Biochemist: How does a binder grip a site where greasy side chains sit among charged residues and exposed backbone? Our target is a putative transmembrane protein from Pseudomonadota, and the binder is a nanobody, numbered sequentially rather than by an antibody scheme.

The target sequence is: MHTHTFTHPILPERKVRTGFHWSALVFGTLWAFSEGLIAQGGRLAGVDAIAALLVTLDRNATPEVTVAATGLFFVKNVYCGIRASDWLEDALRQAGYRRIP

The starting nanobody is: QVKLEESGGGLVQAGRSLRLSCAASEHTSGYNYMGWFRQAPGKERESVAVINLGDDKPSYADSVKGRFTISRDNAKKTLYLQMNSLKPEDTAVYYCAALNLKMPGLISWGQGTQVTVSS

A model of the two together, with the target as the first chain:
């Protein structure tokens, strides 16, 4: 697990883990909101809502619908794990941080 | 997210002073820093001054130390930037921002106010 160090002229130094974020995989949408990633969190919540709606509309608890909804949720969380470092680095750059090589 | 509204920009002669204001529409309870950033034409946005909302401790970019003072009115939820001894190099759009170092994605920007310093 590698990290990139970000410096700021007047704010404290920050580090961001590179590569896959297992915390983002485990917590998904909750992880995004906990980091303040509101836009990403909202989009992720939309996917969660779609998955929940699919299960809710399936009155017979069809196994195929359940597997599809679970798969959608899992794929969304894997996506979070993959994209987490990019989202955090972009947020830091917006605040004026710069990466140290 | 908090809504931020800047005011106080304008055209001013070099050596003179200008005071920028930033009104926060709501509580800043989800944020732990506020500050001023600026962007000159053709350049990247840069930090000017920040203030820790917990202890009101200011920090300044080297280019503005001794000339600019950041302050906050807790009662009015207003952030100020007193800009003294202005130079043509200070010409930029000045943005108010609120951020949280523990939640990197939580950053709110104002619309910006133009400050132009003539020689």
């Amino acid at each position: 697990m590698h990290t990139h160090t970000f410096t700021h002229p007047i704010l404290p130094e920050r580090k961001v883990r590179t590569g896959f974020h297992w915390s983002a995989l485990v917590f998904g949408t909750l992880w995004a909101f906990s980091e303040g990633l509101i836009a990403q969190g909202g989009r992720l919540a939309g996917v969660d809502a779609i998955a929940a709606l699919l299960v809710t509309l399936d009155r017979n608890a069809t196994p195929e619908v359940t597997v599809a909804a679970t798969g959608l949720f899992f794929v969304k969380n894997v996506y979070c794990g993959i994209r987490a470092s990019d989202w955090l680095e972009d947020a830091l750059r917006q605040a004026g941080y710069r990466r140290i090589p | 997210q908090v809504k931020l509204e800047e005011s106080g920009g304008g055209l001013v002669q070099a050596g003179r002073s200008l005071r920028l204001s930033c009104a926060a529409s709501e509580h800043t309870s989800g944020y732990n820093y506020m500050g001023w950033f600026r962007q000159a034409p053709g350049k990247e946005r840069e930090s000017v001054a920040v203030i820790n909302l917990g202890d009101d401790k200011p920090s300044y970019a080297d280019s503005v130390k001794g000339r600019f003072t950041i302050s906050r009115d807790n009662a009015k939820k207003t952030l100020y930037l007193q800009m003294n001894s202005l130079k043509p190099e200070d010409t930029a759009v000045y943005y108010c921002a609120a951020l949280n170092l523990k939640m990197p994605g939580l950053i709110s920007w104002g619309q910006g106010t133009q400050v132009t310093v003539s020689s």

Structural biologist: All structures and binding effects here are computed rather than measured. Each design mutates the incumbent, the best nanobody so far, and is compared with it.

Biochemist: In CDR3, Leu99 grazes target Leu11, Met103 rests against target Glu35 and Gly36, and Gly105 shares a backbone hydrogen bond with that glutamate. How does a design with Leu99 to Ile, Met103 to Lys and Gly105 to Tyr rank?

Structural biologist: Far below the incumbent in predicted binding. No reliable bound arrangement emerges, and the three effects cannot be separated.

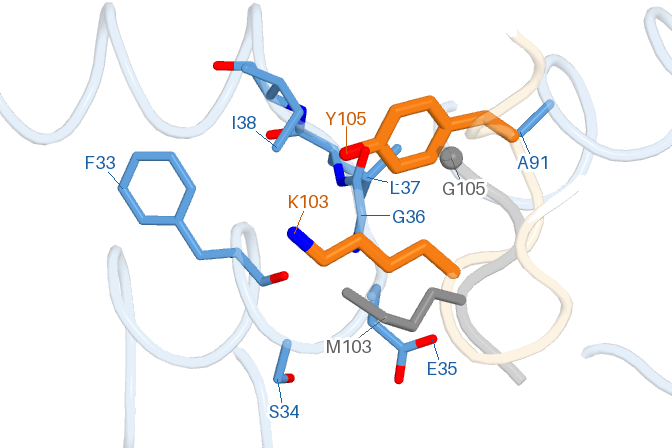
Gly105 to Tyr and Met103 to Lys are overlaid on the incumbent's pose near target Glu35 and Gly36, with old side chains gray, new ones orange and target residues blue. The close-ups each come from a single predicted structure, whose polar contacts are dashed; the text follows the consensus of the predictions, so the two can differ.

Biochemist: Ser59 in CDR2 brushes target Ile10, and Lys102 brushes target Arg14 and Glu35. Would Ser59 to Pro, Lys102 to Glu and Gly105 to Tyr bind less well?

Structural biologist: Yes, far less well, the prediction says, with no convincing complex. Both designs put tyrosine at 105, so I suspect it crowds the backbone pairing.

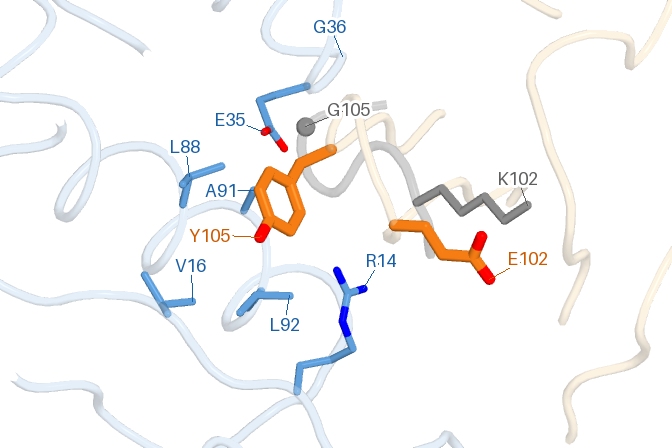
Gly105 to Tyr and Lys102 to Glu are overlaid on the incumbent's pose near target Arg14 and Glu35.

Biochemist: Ile107 in CDR3 leans on Ala95 in a target helix. Does Ile107 to Thr strengthen the hold?

Structural biologist: No, predicted binding gets weaker. Threonine makes no lasting contact here, and its smaller, more polar side chain probably suits alanine's methyl group less well.

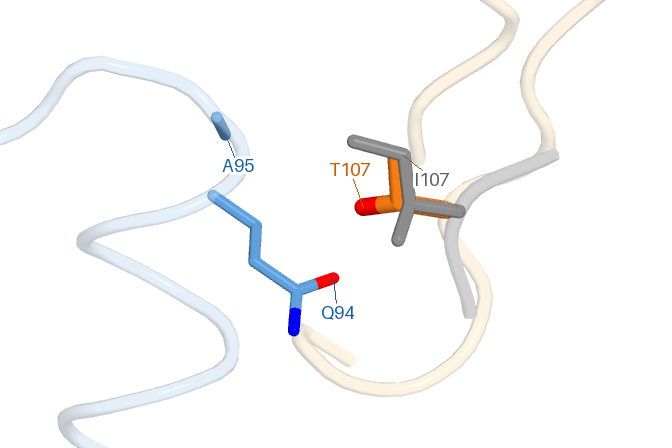
Ile107 to Thr appears beside target Gln94 and Ala95.

Biochemist: Leu106 pairs its backbone with target Gly36, while Lys102 is peripheral. How does affinity change with Lys102 to Leu and Leu106 to Ile?

Structural biologist: Predicted affinity falls. Leu102 stays peripheral, and Ile106 meets target Gly36 and Ile38 but lacks the hydrogen bond. Binder Pro104 also loses target Leu88. Isoleucine branches close to the backbone, which may distort the loop.

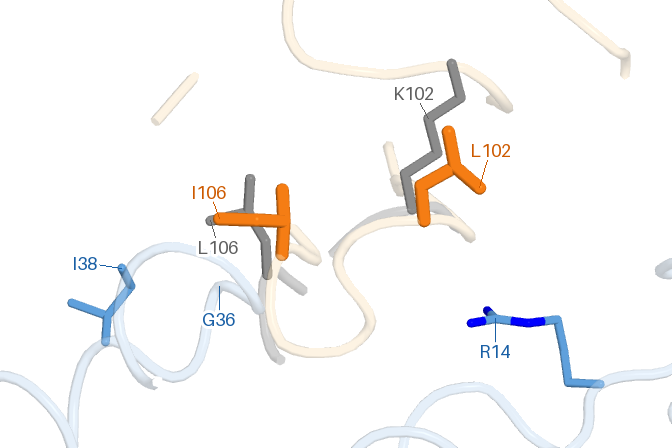
Leu106 to Ile and Lys102 to Leu appear with target Arg14, Gly36 and Ile38.

Biochemist: Leu101 in CDR3 contacts target Leu11 and Pro12, and its backbone bonds to target Arg14. Does Leu101 to Glu, with Ser59 to Thr and Leu106 to Ala, improve recognition?

Structural biologist: No, predicted recognition worsens sharply, leaving no trustworthy pose. Losing two leucines and placing a charge beside a nonpolar patch are plausible costs.

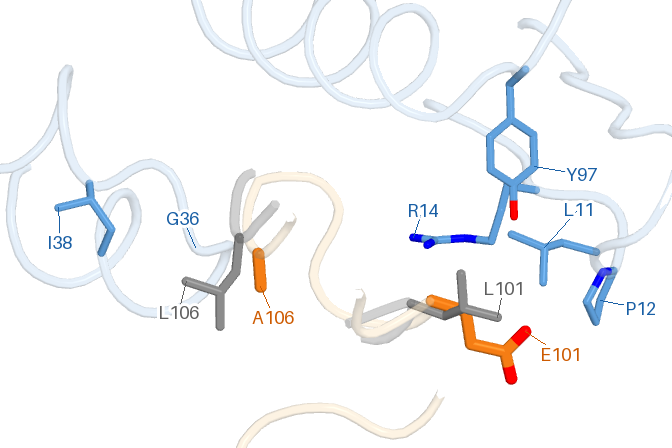
Leu101 to Glu and Leu106 to Ala appear with target Leu11, Arg14 and Gly36.

Biochemist: Val50 in CDR2 sits against target Ile10 and Leu11. If the incumbent acquires Val50 to Trp, Leu106 to Thr and Ile107 to Ser, which way does binding move?

Structural biologist: Steeply downward, by prediction, with no dependable placement. Tryptophan may be too bulky, and the other mutations strip nonpolar surface from CDR3.

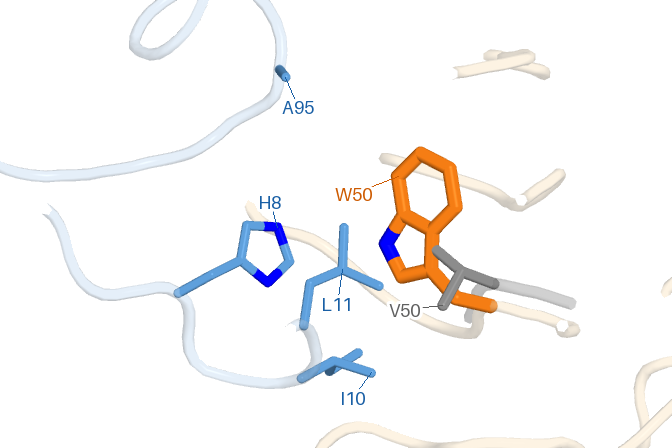
Val50 to Trp appears near target His8, Ile10 and Leu11.

Biochemist: Val50 and Ser59 both face target Ile10. Where does Val50 to Leu with Ser59 to Asp rank?

Structural biologist: Above the incumbent in predicted binding, so both carry forward. Leu50 keeps valine's partners, Asp59 meets Ile10 more fully, and the backbone of binder Arg45 bonds to target Arg98. Binder Ser47, Leu101 and Pro104 lose target Ile10, Pro12 and Leu88, respectively. Leucine may fill the greasy patch better, but neither mutation is isolated.

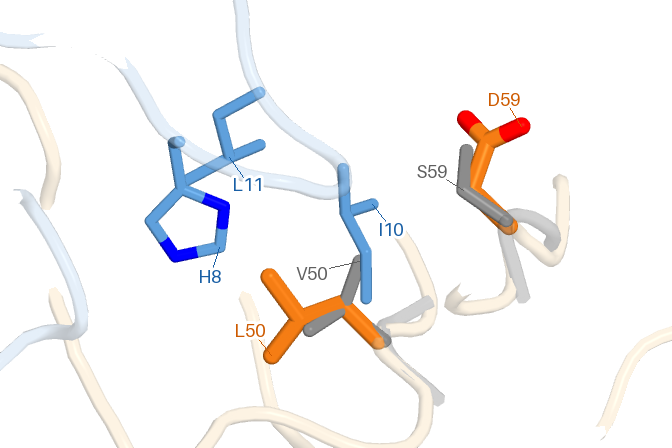
Val50 to Leu and Ser59 to Asp appear beside target Ile10 and Leu11.

Biochemist: Met103 now lies across target Ser34, Glu35 and Gly36, and Leu106 retains its backbone bond. Would Met103 to Asn with Leu106 to Ser bind less well?

Structural biologist: Yes, modelled binding is much poorer, and no clear pose remains. Short polar side chains may leave the neighboring backbone bonds exposed to water.

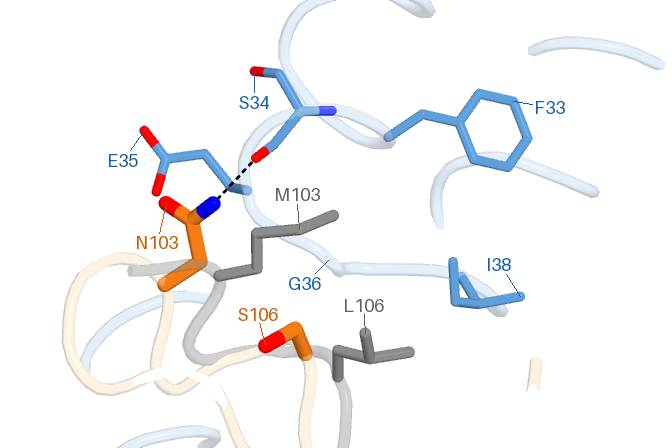
Met103 to Asn and Leu106 to Ser appear along target Ser34, Glu35 and Gly36.

Biochemist: Pro104 now touches target Glu35, and Leu50 covers target Ile10 and Leu11. Do Leu50 to Phe and Pro104 to Val tighten the grip?

Structural biologist: No, computed binding weakens. Yet Val104 pairs with the Glu35 backbone and reaches target Leu88, Ala91 and Leu92, while Phe50 adds target His8. Among other shifts, binder Arg45 loses its bond and Leu101 leaves target Leu11. The ring may be nudging the nanobody aside.

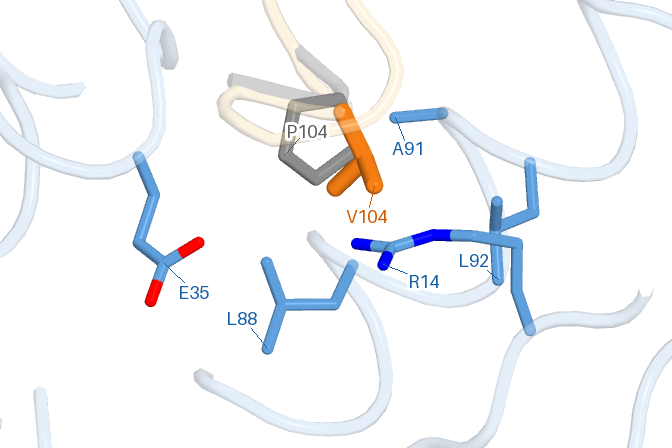
Pro104 to Val appears with target Glu35, Leu88, Ala91 and Leu92.

Biochemist: What happens to affinity with Pro104 to Ile alone, at that same contact with target Glu35?

Structural biologist: Predicted affinity rises, making this the incumbent. Ile104 bonds to the Glu35 backbone and nestles against target Ala91 and Leu92. Unlike proline, it has a backbone NH to donate, which probably helps alongside the nonpolar contact. Valine makes that bond too, casting suspicion on Phe50 in the previous design.

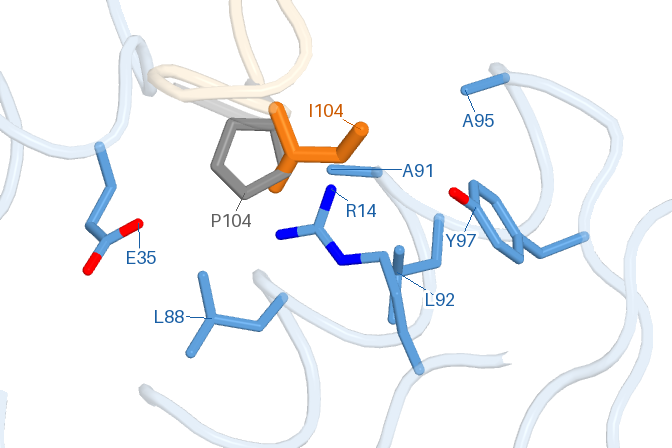
Pro104 to Ile appears with target Glu35, Ala91 and Leu92.

Biochemist: Leu50 and Leu101 share target Leu11, and Leu106 pairs with target Gly36. Is recognition better with Leu50 to Pro, Leu101 to Ser and Leu106 to Phe?

Structural biologist: No, it is predicted to be far worse, without a credible complex. Proline may disturb its strand, and serine offers little nonpolar surface.

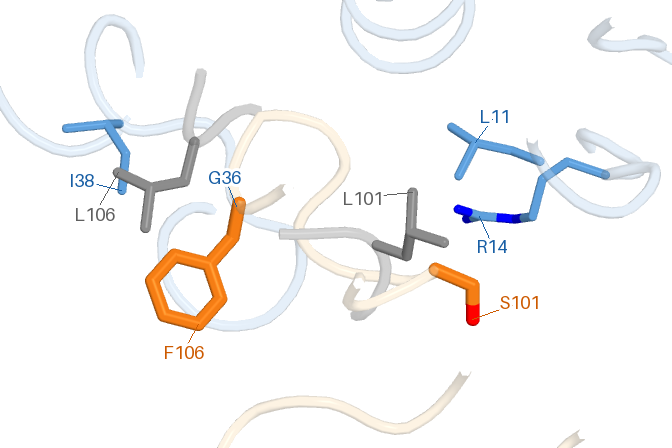
Leu101 to Ser and Leu106 to Phe appear near target Leu11, Gly36 and Ile38.

Biochemist: Take those two leucines on target Leu11 again, plus Ile104 on the target helix. Where would Leu50 to Ala, Leu101 to Glu and Ile104 to Arg send binding?

Structural biologist: Far downward, the model suggests, with the pose unresolved. Shrinking one hydrophobic contact and charging two others probably removes much of the reward for burial.

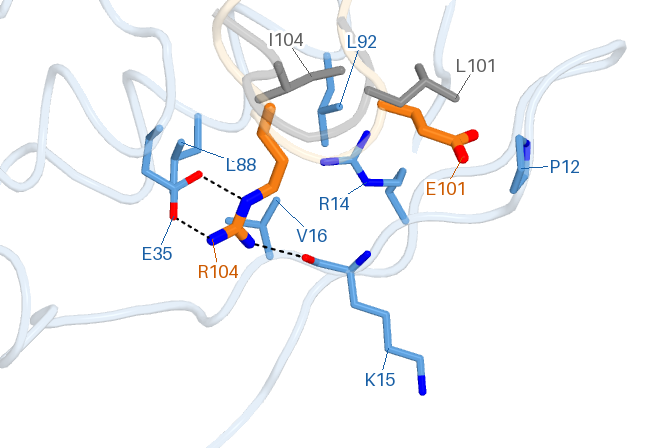
Ile104 to Arg and Leu101 to Glu appear near target Arg14, Glu35 and Leu92.

Biochemist: Asp56 in CDR2 has no stable partner, Asp59 touches target Ile10, and Ile107 meets target Ala95. How do Asp56 to Gly, Asp59 to Ser and Ile107 to Thr rank together?

Structural biologist: Far below the incumbent, as computed. Ser59 only skims Ile10, but Thr107 keeps Ala95, and binder Ile104 and Leu106 gain target Ala95 and Ile38, respectively. These contacts do not explain so large a drop.

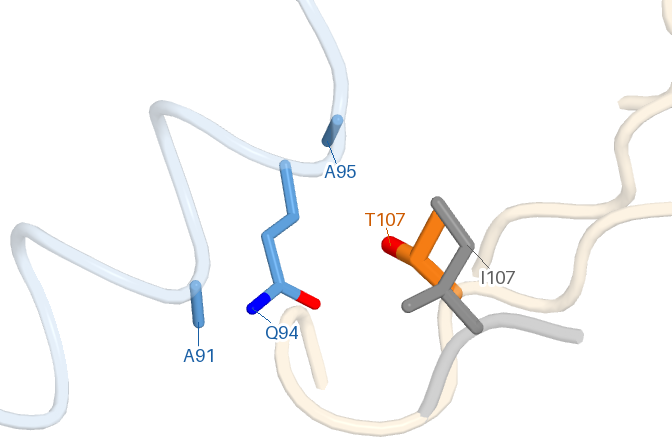
Ile107 to Thr appears near target Ala91, Gln94 and Ala95.

Biochemist: In CDR1, neither Gly30 nor Tyr33 now contacts the target consistently. Would Gly30 to Leu and Tyr33 to Asn, with Asp59 to Gly beside target Ile10, bind less well?

Structural biologist: No, that design is expected to bind better, and it becomes the incumbent. Leu30 and Asn33 have no steady partners either, and Gly59 just grazes Ile10. Binder Ile104 gains target Ala95, while Met103 loses target Glu35. The benefit may be indirect, and no single mutation can take credit.

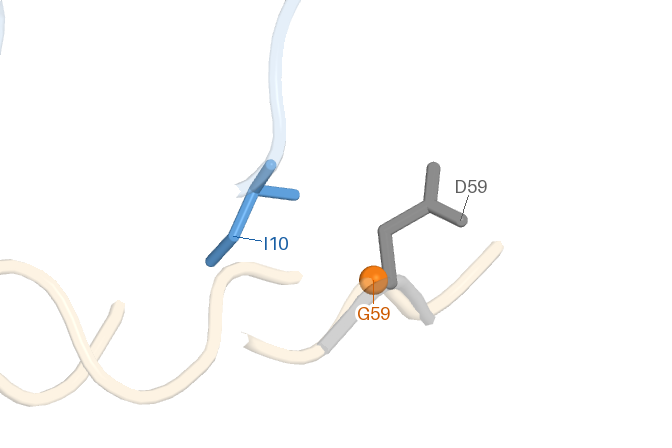
Asp59 to Gly appears beside target Ile10.

Biochemist: Gly105 still pairs with the backbone of target Glu35. Does Gly105 to Glu strengthen binding?

Structural biologist: No, modelled binding gets much weaker. Glu105 contacts target Leu37 and Ala91 and bonds to the backbone of target Ile38, but binder positions 104, 105 and 106 all lose their backbone pairing. This close approach probably leaves no room for a large side chain, which also fits both tyrosine designs.

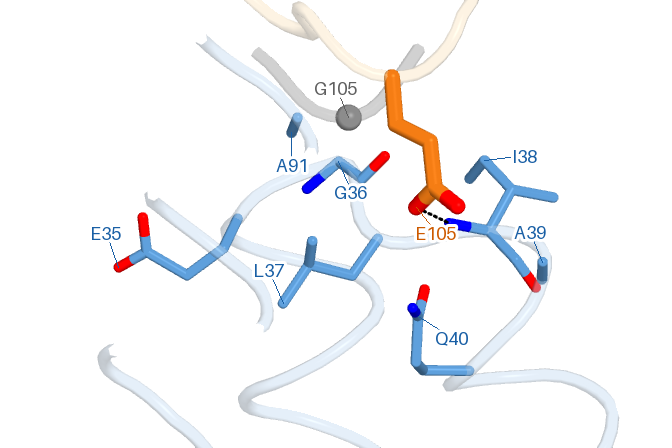
Gly105 to Glu appears among target Glu35, Gly36, Leu37, Ile38 and Ala91.

Biochemist: Leu99 now skims target Ala95, Ile107 skims target Gln94 and Ala95, and Leu101 holds target Leu11 and Arg14. What do Leu99 to Ser, Leu101 to Asp and Ile107 to Arg do to affinity?

Structural biologist: Predicted affinity falls steeply, and the placement becomes uncertain. Polar and charged groups are probably costly to bury against these nonpolar patches.

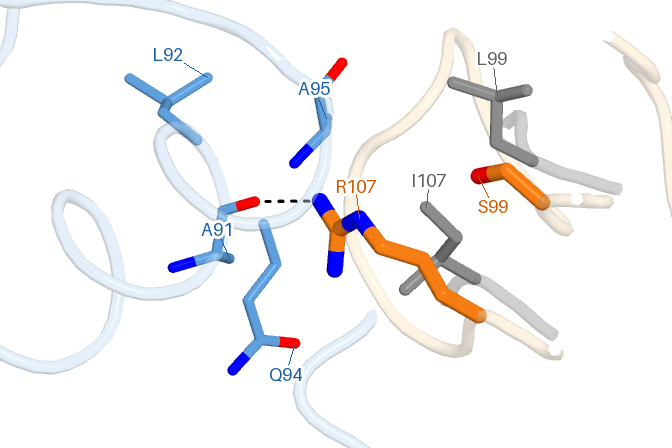
Ile107 to Arg and Leu99 to Ser appear near target Gln94 and Ala95.

Biochemist: Gly59 lightly touches target Ile10, as Ile107 does the target helix. Do Gly59 to Ser and Ile107 to Thr improve recognition?

Structural biologist: No, predicted recognition worsens. Thr107 rests on target Ala95, and binder Phe37, Ser47 and Met103 gain target Gly96, Pro9 and Glu35, respectively. Every design with Thr107 fares worse whether or not it reaches Ala95, so polarity seems a likelier cause than lost contact.

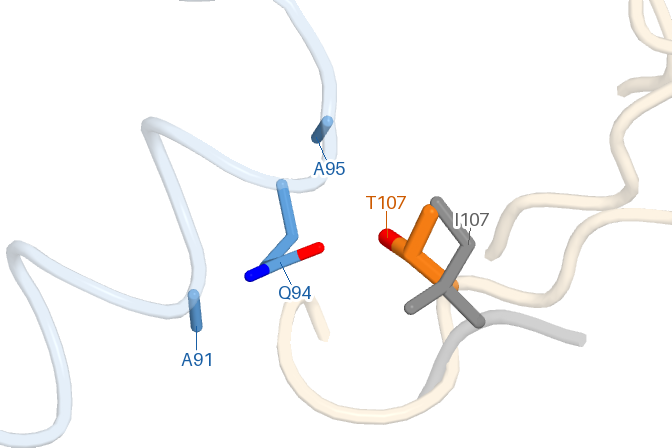
Ile107 to Thr appears alongside target Ala91, Gln94 and Ala95.

Biochemist: Which design is best overall?

Structural biologist: The incumbent carrying Gly30 to Leu, Tyr33 to Asn, Val50 to Leu, Ser59 to Gly and Pro104 to Ile. Its complex is confidently modelled, and its predicted binding is far better than the starting nanobody's.

Its sequence is: QVKLEESGGGLVQAGRSLRLSCAASEHTSLYNNMGWFRQAPGKERESVALINLGDDKPGYADSVKGRFTISRDNAKKTLYLQMNSLKPEDTAVYYCAALNLKMIGLISWGQGTQVTVSS

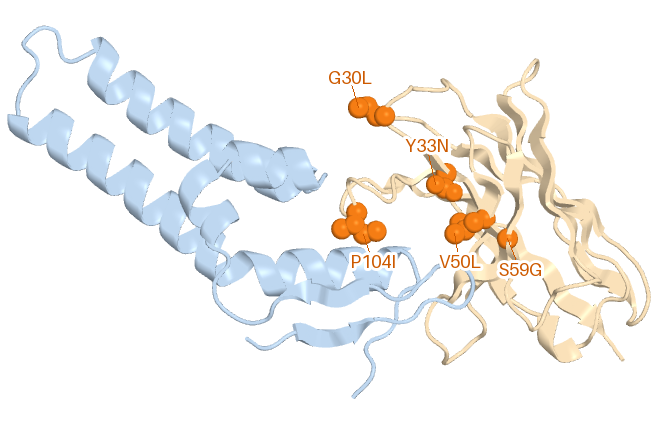
The final complex shows the target in pale blue and the binder in pale orange, with side chains that differ from the start as orange spheres.

Biochemist: What does this target want from a binder?

Structural biologist: The predictions favor a CDR3 whose backbone at 104 to 106 pairs with target Glu35 and Gly36. Single mutations support glycine at 105, isoleucine at 104 against the target helix, and isoleucine over threonine at 107. Combined mutations suggest keeping Met103 and Leu106 around that pairing, with Leu50 and Leu101 on the target's Ile10 and Leu11 patch.

The framework contributes too, though these positions are untested: Phe37 meets target Ala95, Glu44 forms salt bridges with target Arg93 and Arg98, and the Arg45 backbone bonds to that same Arg98.

The predictions disfavor bulk at 105, polar or charged replacements for the hydrophobic contacts and, less certainly, aromatic rings at 50. Above all, they favor preserving the backbone pairing over adding side-chain contacts at its expense.